# Tuning a two-helix minibinder against a single-stranded DNA-binding protein

The binder covered a broad surface of β-strands and neighbouring loops on a single-stranded DNA-binding protein from Aerococcaceae, where exposed aromatic and aliphatic side chains lay among charged ones. All structures and binding outcomes here were computed, and none was measured experimentally.

Target sequence: MNQVMFVGRIVRPIELKNLSDNSRVCNNVLAVRRRNKSKSGDADFIPFVAWNQTADLIKRYCQKGQQVALSGKMRSRSYDDKDGKTRYTIECIVDEVTLVSTRSKADQDQEILEEILETIQ

Starting binder, 66 residues: SNSSSEEMKEAIEDKWLDQRPEAQEEFEEKLEENGDDEDAVERDAEEFADKMSKIMDRVIAEVESS

Modelled complex:
């Protein structure tokens, strides 16, 4: 089982990339604040990639600086640096995205729920 | 076919993972240098994400041309 979830802020303007087979991809970096720090500069930076409908939702509903919740699968890769030392990189392959508002969470959860209920009736 | 599309996604993901280590190392060095400067860290993180986006452009072109 491989499942991760992050809450953080998107660091770059979002770009949706189109492939020749009509697939779409969105890649960016999420800044995740460390729980033991009060400074905004103390963060972990998680590269992520999203495909197709998930990428579409990120492009449509998210922007740089926005706090979002991402869930998906973690991938890692090893490589040897210039000195021959093994290093590792990680990324998140995104399965789901949820918006997190600047208003109180309860108010935003209620608005989102009401929009969903109106859509499905 | 769906299997061909999934093979292309996996190839892109693998090549993206393979080609990002230099950008990752540069970003980590800047974080060590600028650690407590919040504005510098924000600029460095955006620059890192920009390099990652350009690497993705290159990887897509490589996979689609092969």
């Amino acid at each position: 089982m491989n499942q991760v979830m992050f809450v953080g802020r998107i660091v770059r303007p979002i770009e949706l990339k189109n492939l020749s087979d009509n697939s779409r991809v969105c890649n960016n970096v999420l800044a995740v604040r460390r729980r033991n720090k009060s400074k905004s500069g103390d963060a972990d930076f998680i590269p992520f990639v999203a495909w197709n409908q998930t990428a579409d939702l990120i492009k449509r509903y998210c922007q740089k600086g926005q706090q979002v919740a991402l869930s998906g699968k973690m991938r890692s890769r090893s490589y040897d640096d210039k000195d021959g030392k093994t290093r590792y990189t990680i990324e998140c392959i995104v399965d789901e995205v949820t918006l997190v508002s600047t208003r109180s969470k309860a108010d935003q959860d209620q608005e989102i729920l009401e929009e969903i209920l109106e859509t499905i009736q | 076919s769906n299997s061909s599309s999934e093979e292309m996604k996996e190839a892109i993901e693998d090549k993206w993972l393979d080609q990002r280590p230099e950008a990752q190392e540069e970003f980590e060095e800047k974080l060590e240098e600028n650690g407590d400067d919040e504005d510098a860290v924000e600029r460095d993180a955006e620059e890192f994400a920009d390099k990652m986006s350009k690497i993705m452009d290159r990887v897509i072109a490589e996979v689609e041309s092969s």

The binder's first helix ran past target W51, R75, R77 and Y79, while its second crossed target R12, V29, K17 and L19. Both helices reached target F45 and P47. Each trial was compared with the working design, meaning the best sequence up to that point. All substitutions were in the binder.

## Trial 1: D57E

D57, in the second helix, formed a salt bridge with target K17 and sat near the like-charged target E15. Lengthening it to glutamate left predicted binding about the same, and the change was not kept. E57 still touched target K17 and remained near target E15, but the salt bridge was gone, suggesting that this particular pairing contributed little.

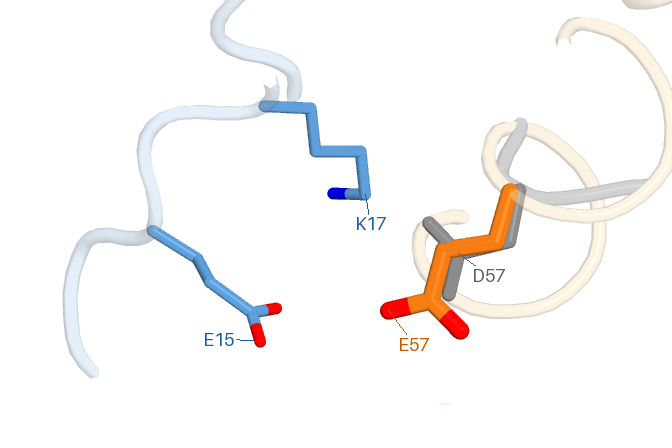
D57E beside target E15 and K17, with the old side chain gray, the new one orange and target residues blue. Dashes in these pictures mark polar contacts in a single prediction; the text counts only contacts that most of the models share.

## Trial 2: D36E + A45D

D36, in the loop between the helices, only grazed target K39, while A45 nestled against target V11 and F45. The predicted effect was strongly negative, and the pair was dropped.

E36 had no lasting target contact. D45 gained a salt bridge with target R12 but gave up the alanine's nonpolar contacts. Placing a carboxylate beside a hydrophobic patch was the likelier cost, although neither substitution was tried alone.

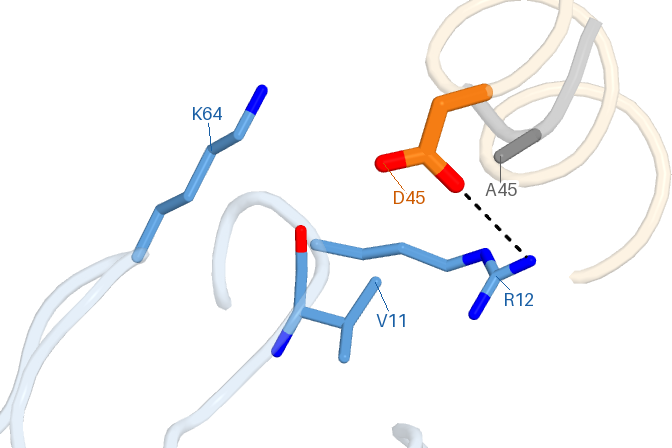
A45D with target V11, R12 and K64, the old binder laid onto the new pose.

## Trial 3: K9S + Q24F

In the first helix, K9 lay along target W51 and Q24 touched target T89. The modelled interface deteriorated, so neither substitution was retained.

S9 still met target W51, and F24 reached target P47 as well as T89. Elsewhere, binder D14 lost its salt bridge to target R75, and binder W16 left target N27. Either the shortened side chain or the bulky ring could have shifted the helix.

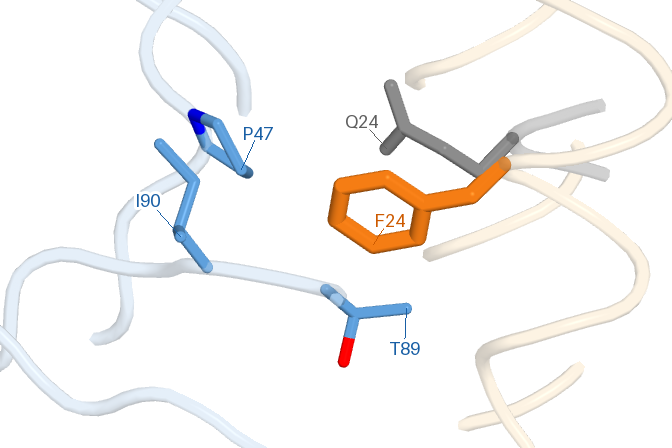
Q24F with target P47, T89 and I90.

## Trial 4: F27M

F27, in the first helix, rested against target F45. Methionine made no appreciable difference to predicted binding, and phenylalanine stayed. M27 touched the same target ring, so a flexible nonpolar side chain apparently served as well as an aromatic one.

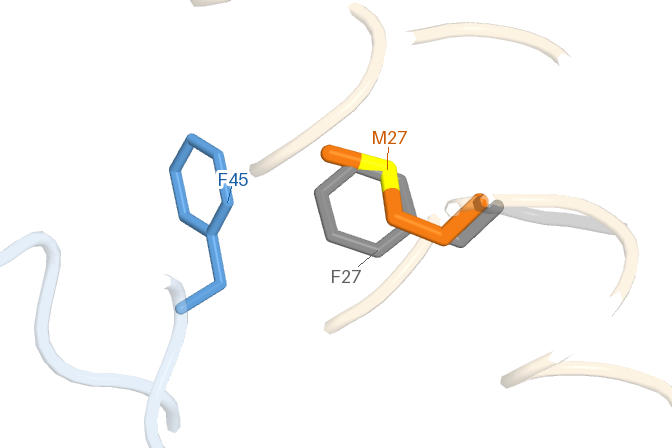
F27M next to target F45.

## Trial 5: F48M

Binder F48, in the second helix, covered target V29 and P47. The predicted effect was neutral, leaving the working design unchanged. M48 kept the contact with target V29 but no longer reached target P47. New polar contacts from binder R20 and Q24 may have offset the lost packing.

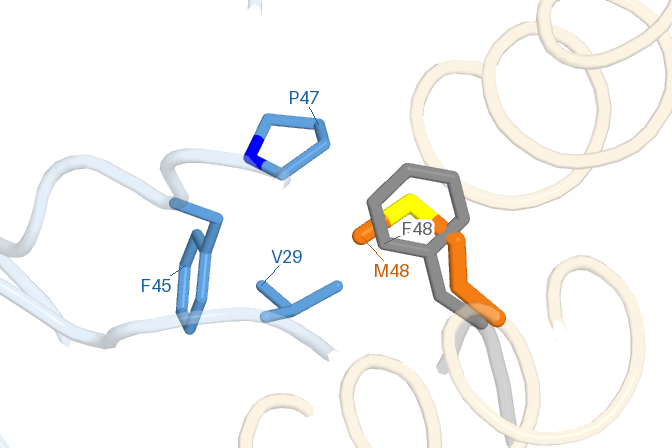
F48M with target V29, F45 and P47.

## Trial 6: P21G

P21 sat within the first helix, against target Y79. Replacing it with glycine was predicted to improve binding, and this became the working design.

G21 made a backbone hydrogen bond with target Y79. Binder L17 also reached target S76, and binder W16 reached target P47 and F48. Proline lacks a backbone NH and tends to kink a helix, so removing its ring may have let this stretch settle closer. The added W16 contacts were probably not the whole reason, since they had also appeared with the neutral F27M.

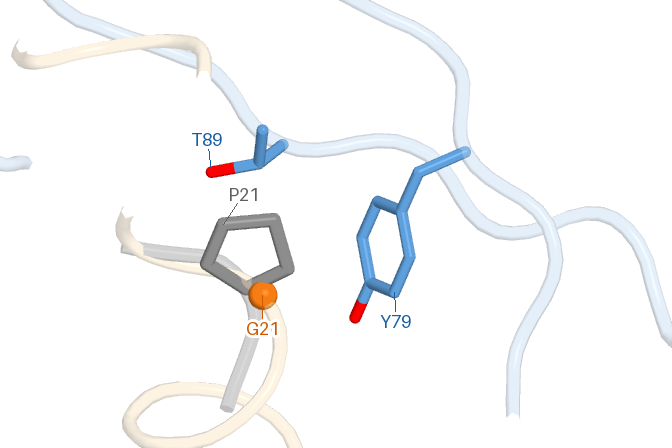
P21G with target Y79 and T89.

## Trial 7: E13Q + R20M

E13 hydrogen-bonded to target W51, touched target I93 and formed a salt bridge with target R75. R20 lay against target P47 and T89, hydrogen-bonded to the backbone of target I90 and paired with target E91. The modelled interface improved, and both substitutions joined P21G in the working design.

Q13 preserved the contacts with target W51 and I93, while M20 fitted against target P47, T89 and I90. Binder L17 gained a backbone hydrogen bond with target T89. The old salt bridges were gone, but charged groups are costly to strip of water, and neutral ones may have suited these sites better. The gain could not be assigned to either substitution alone.

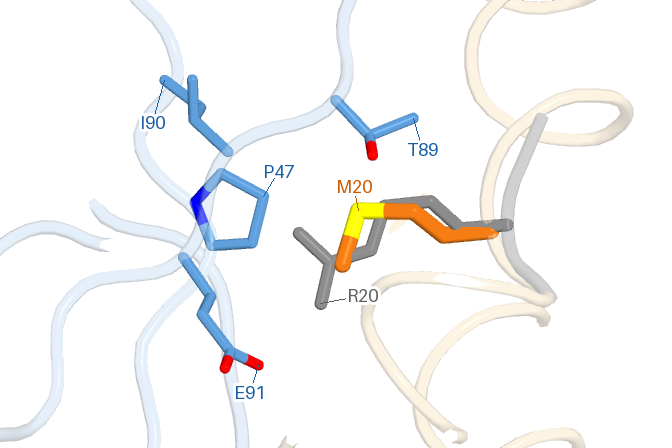
R20M with target P47, T89, I90 and E91.

## Trial 8: L17N + I60S

L17, in the first helix, spanned target R75, S76, R77, T89, I90 and E91. I60, in the second, leaned on target K17 and L19. Together the substitutions were predicted to impair binding severely, and they were discarded.

N17 touched target R77 and hydrogen-bonded to target E91 but lost the rest of the leucine's footprint. S60 only brushed target L19. The new hydrogen bond probably could not repay the loss of nonpolar packing on both helices, though each site's share was unresolved.

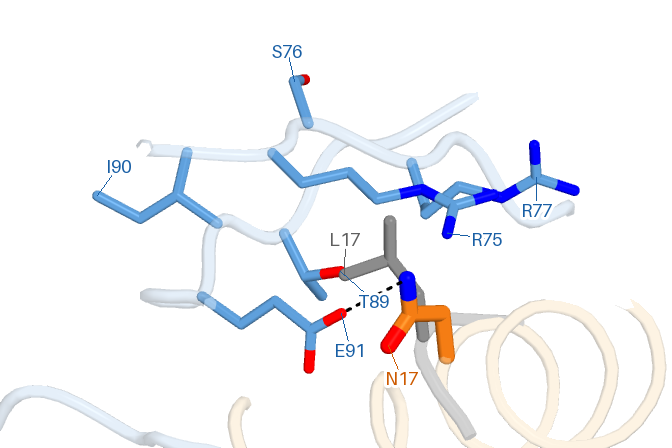
L17N with target R75, S76, R77, T89, I90 and E91.

## Trial 9: K9N + Q13I

K9 rested on target W51, while Q13 hydrogen-bonded to that tryptophan and touched target I93. The modelled interface deteriorated sharply, and the pair was set aside.

Both new residues touched target W51, and I13 still met target I93, but isoleucine could not supply the hydrogen bond. Binder W16 also withdrew from target P47 and F48. The missing bond was a plausible cause, but so was shortening K9, which had also been part of the unfavorable pair in trial 3.

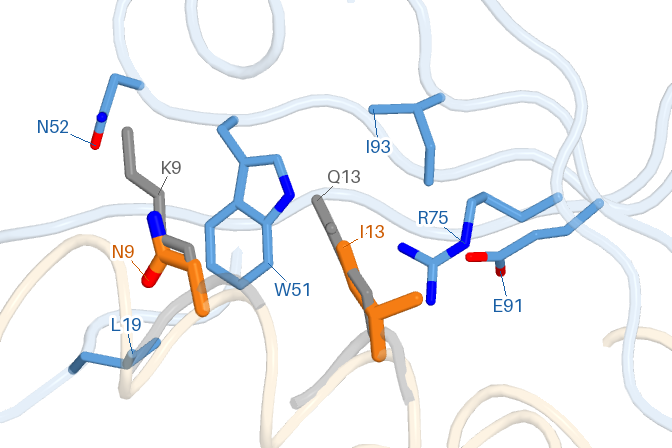
Q13I and K9N with target L19, W51, N52, R75, E91 and I93.

## Trial 10: E25R

E25, in the first helix, hydrogen-bonded to target Y79 and formed a salt bridge with target R87, close to the like-charged target D81. Reversing its charge had essentially no predicted effect, so glutamate remained. R25 kept only a contact with target R87. With both charges nearby on the target, lost attraction and relieved repulsion may have roughly cancelled.

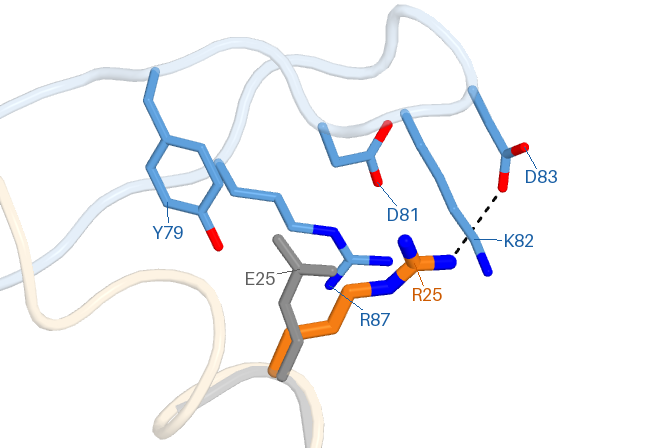
E25R with target Y79, D81, K82, D83 and R87.

## Trial 11: M52R

M52, in the second helix, touched target P47 and made a backbone hydrogen bond with target N27. Arginine had a large negative predicted effect and was not adopted.

R52 kept those contacts and added a salt bridge with target E91. However, binder W16 lost target P47 and F48, and binder Q13 lost target I93. The long, charged side chain may have disturbed the first helix's packing in reaching its new partner.

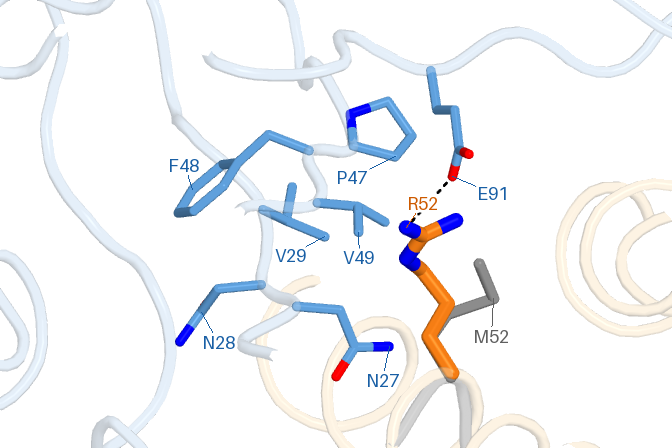
M52R with target N27, N28, V29, P47, F48, V49 and E91.

## Trial 12: L17V

Binder L17 bridged the target strands carrying R75 to R77 and T89 to E91. Valine was predicted to impair binding, so leucine was retained.

V17 held on to target R77 and the T89 to E91 stretch but fell short of target R75 and S76. Asparagine had lost those same contacts, suggesting that leucine's reach mattered as well as its nonpolar character. Valine's branching near the backbone also suits helices less well.

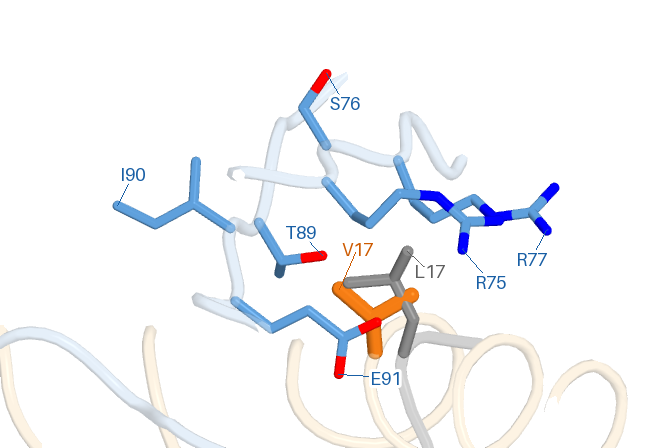
L17V with target R75, S76, R77, T89, I90 and E91.

## Trial 13: E22Q

E22, in the first helix, had only a glancing contact with target Y79. Predicted binding was practically unchanged, and the substitution was not carried forward. Q22 made no persistent target contact, consistent with a position outside the main interface.

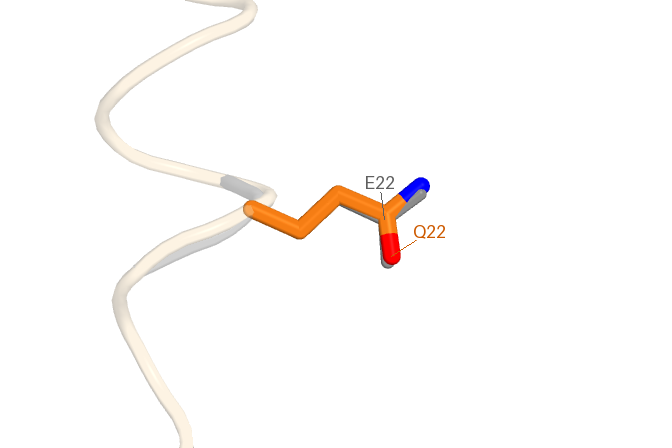
E22Q, with no target residue close enough to be drawn.

## Trial 14: I60R

I60 sat against target L19 and the side chain of target K17. With arginine, the predicted effect was heavily negative, and the working design stood. The variant could not be placed reliably on the target, so its contacts were unknown. Lost hydrophobic packing and repulsion from target K17 were both possible causes.

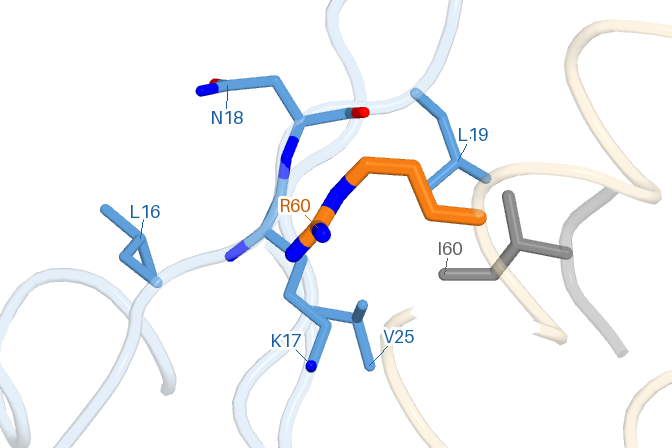
I60R laid onto the earlier design's pose, with target L16, K17, N18, L19 and V25.

## Trial 15: I60D

Aspartate was next substituted for the same isoleucine beside target K17 and L19. This was predicted to impair binding greatly and was rejected. Again, no dependable bound arrangement emerged. Since opposite charges fared similarly, and serine had been part of a strongly unfavorable pair, the simplest inference was that this site needed a nonpolar side chain.

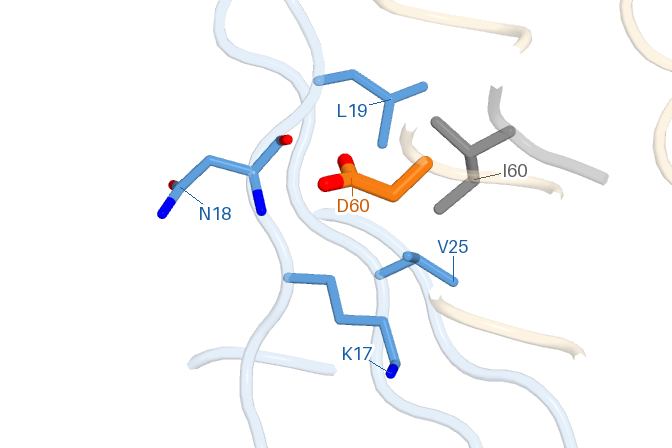
I60D laid onto the earlier design's pose, with target K17, N18, L19 and V25.

## Trial 16: D18W

D18, in the first helix, formed a salt bridge with target R77. The modelled interface was about as good with tryptophan, which was not kept. W18 lay against target R77 and made a backbone hydrogen bond with it, while binder D14 lost its own salt bridge to that arginine. Aromatic rings associate well with arginine, which may have compensated.

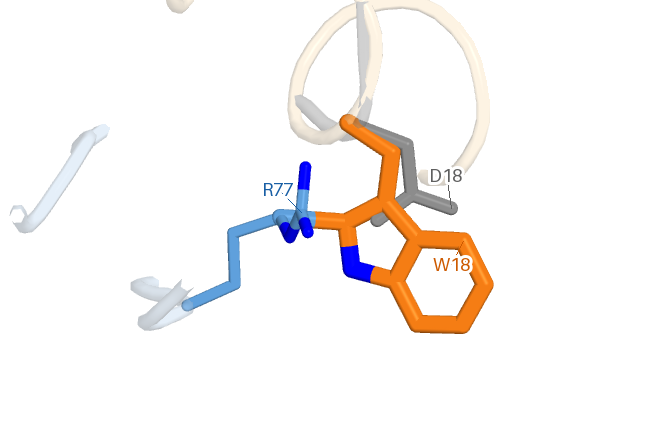
D18W next to target R77.

## What the predictions favor on this target

The best design carried E13Q + R20M + P21G, and its predicted binding was far better than the starting binder's, with a confidently modelled interface.

Final sequence: SNSSSEEMKEAIQDKWLDQMGEAQEEFEEKLEENGDDEDAVERDAEEFADKMSKIMDRVIAEVESS

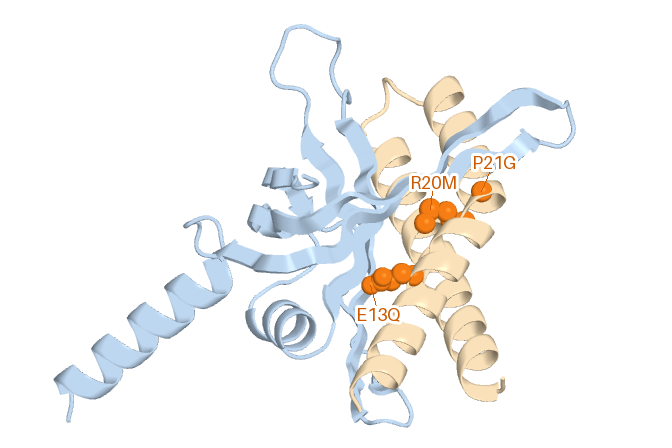
The final complex, with the target pale blue, the binder pale orange and the side chains that differ from the start as orange spheres.

The predictions favor nonpolar packing across the target's strands. The clearest binder requirements were leucine at 17, bridging the strands around target R77 and T89, isoleucine at 60 against target K17 and L19, and methionine over arginine at 52 beside target P47. Binder W16 also contacted much of this surface but was never varied.

Along the first helix, the predictions favor glycine over proline at 21, facing target Y79, and the combination of a neutral hydrogen-bonding glutamine at 13 with methionine at 20. Paired trials gave weaker support for keeping a long side chain at binder position 9, by target W51, and a small nonpolar one at 45, by target V11 and F45.

Binder positions 18, 22, 25 and 57 tolerated the replacements tried, and 27 and 48 accepted methionine. The predictions argue against shortening binder L17 or putting charge into the nonpolar contacts, even where it would create a salt bridge.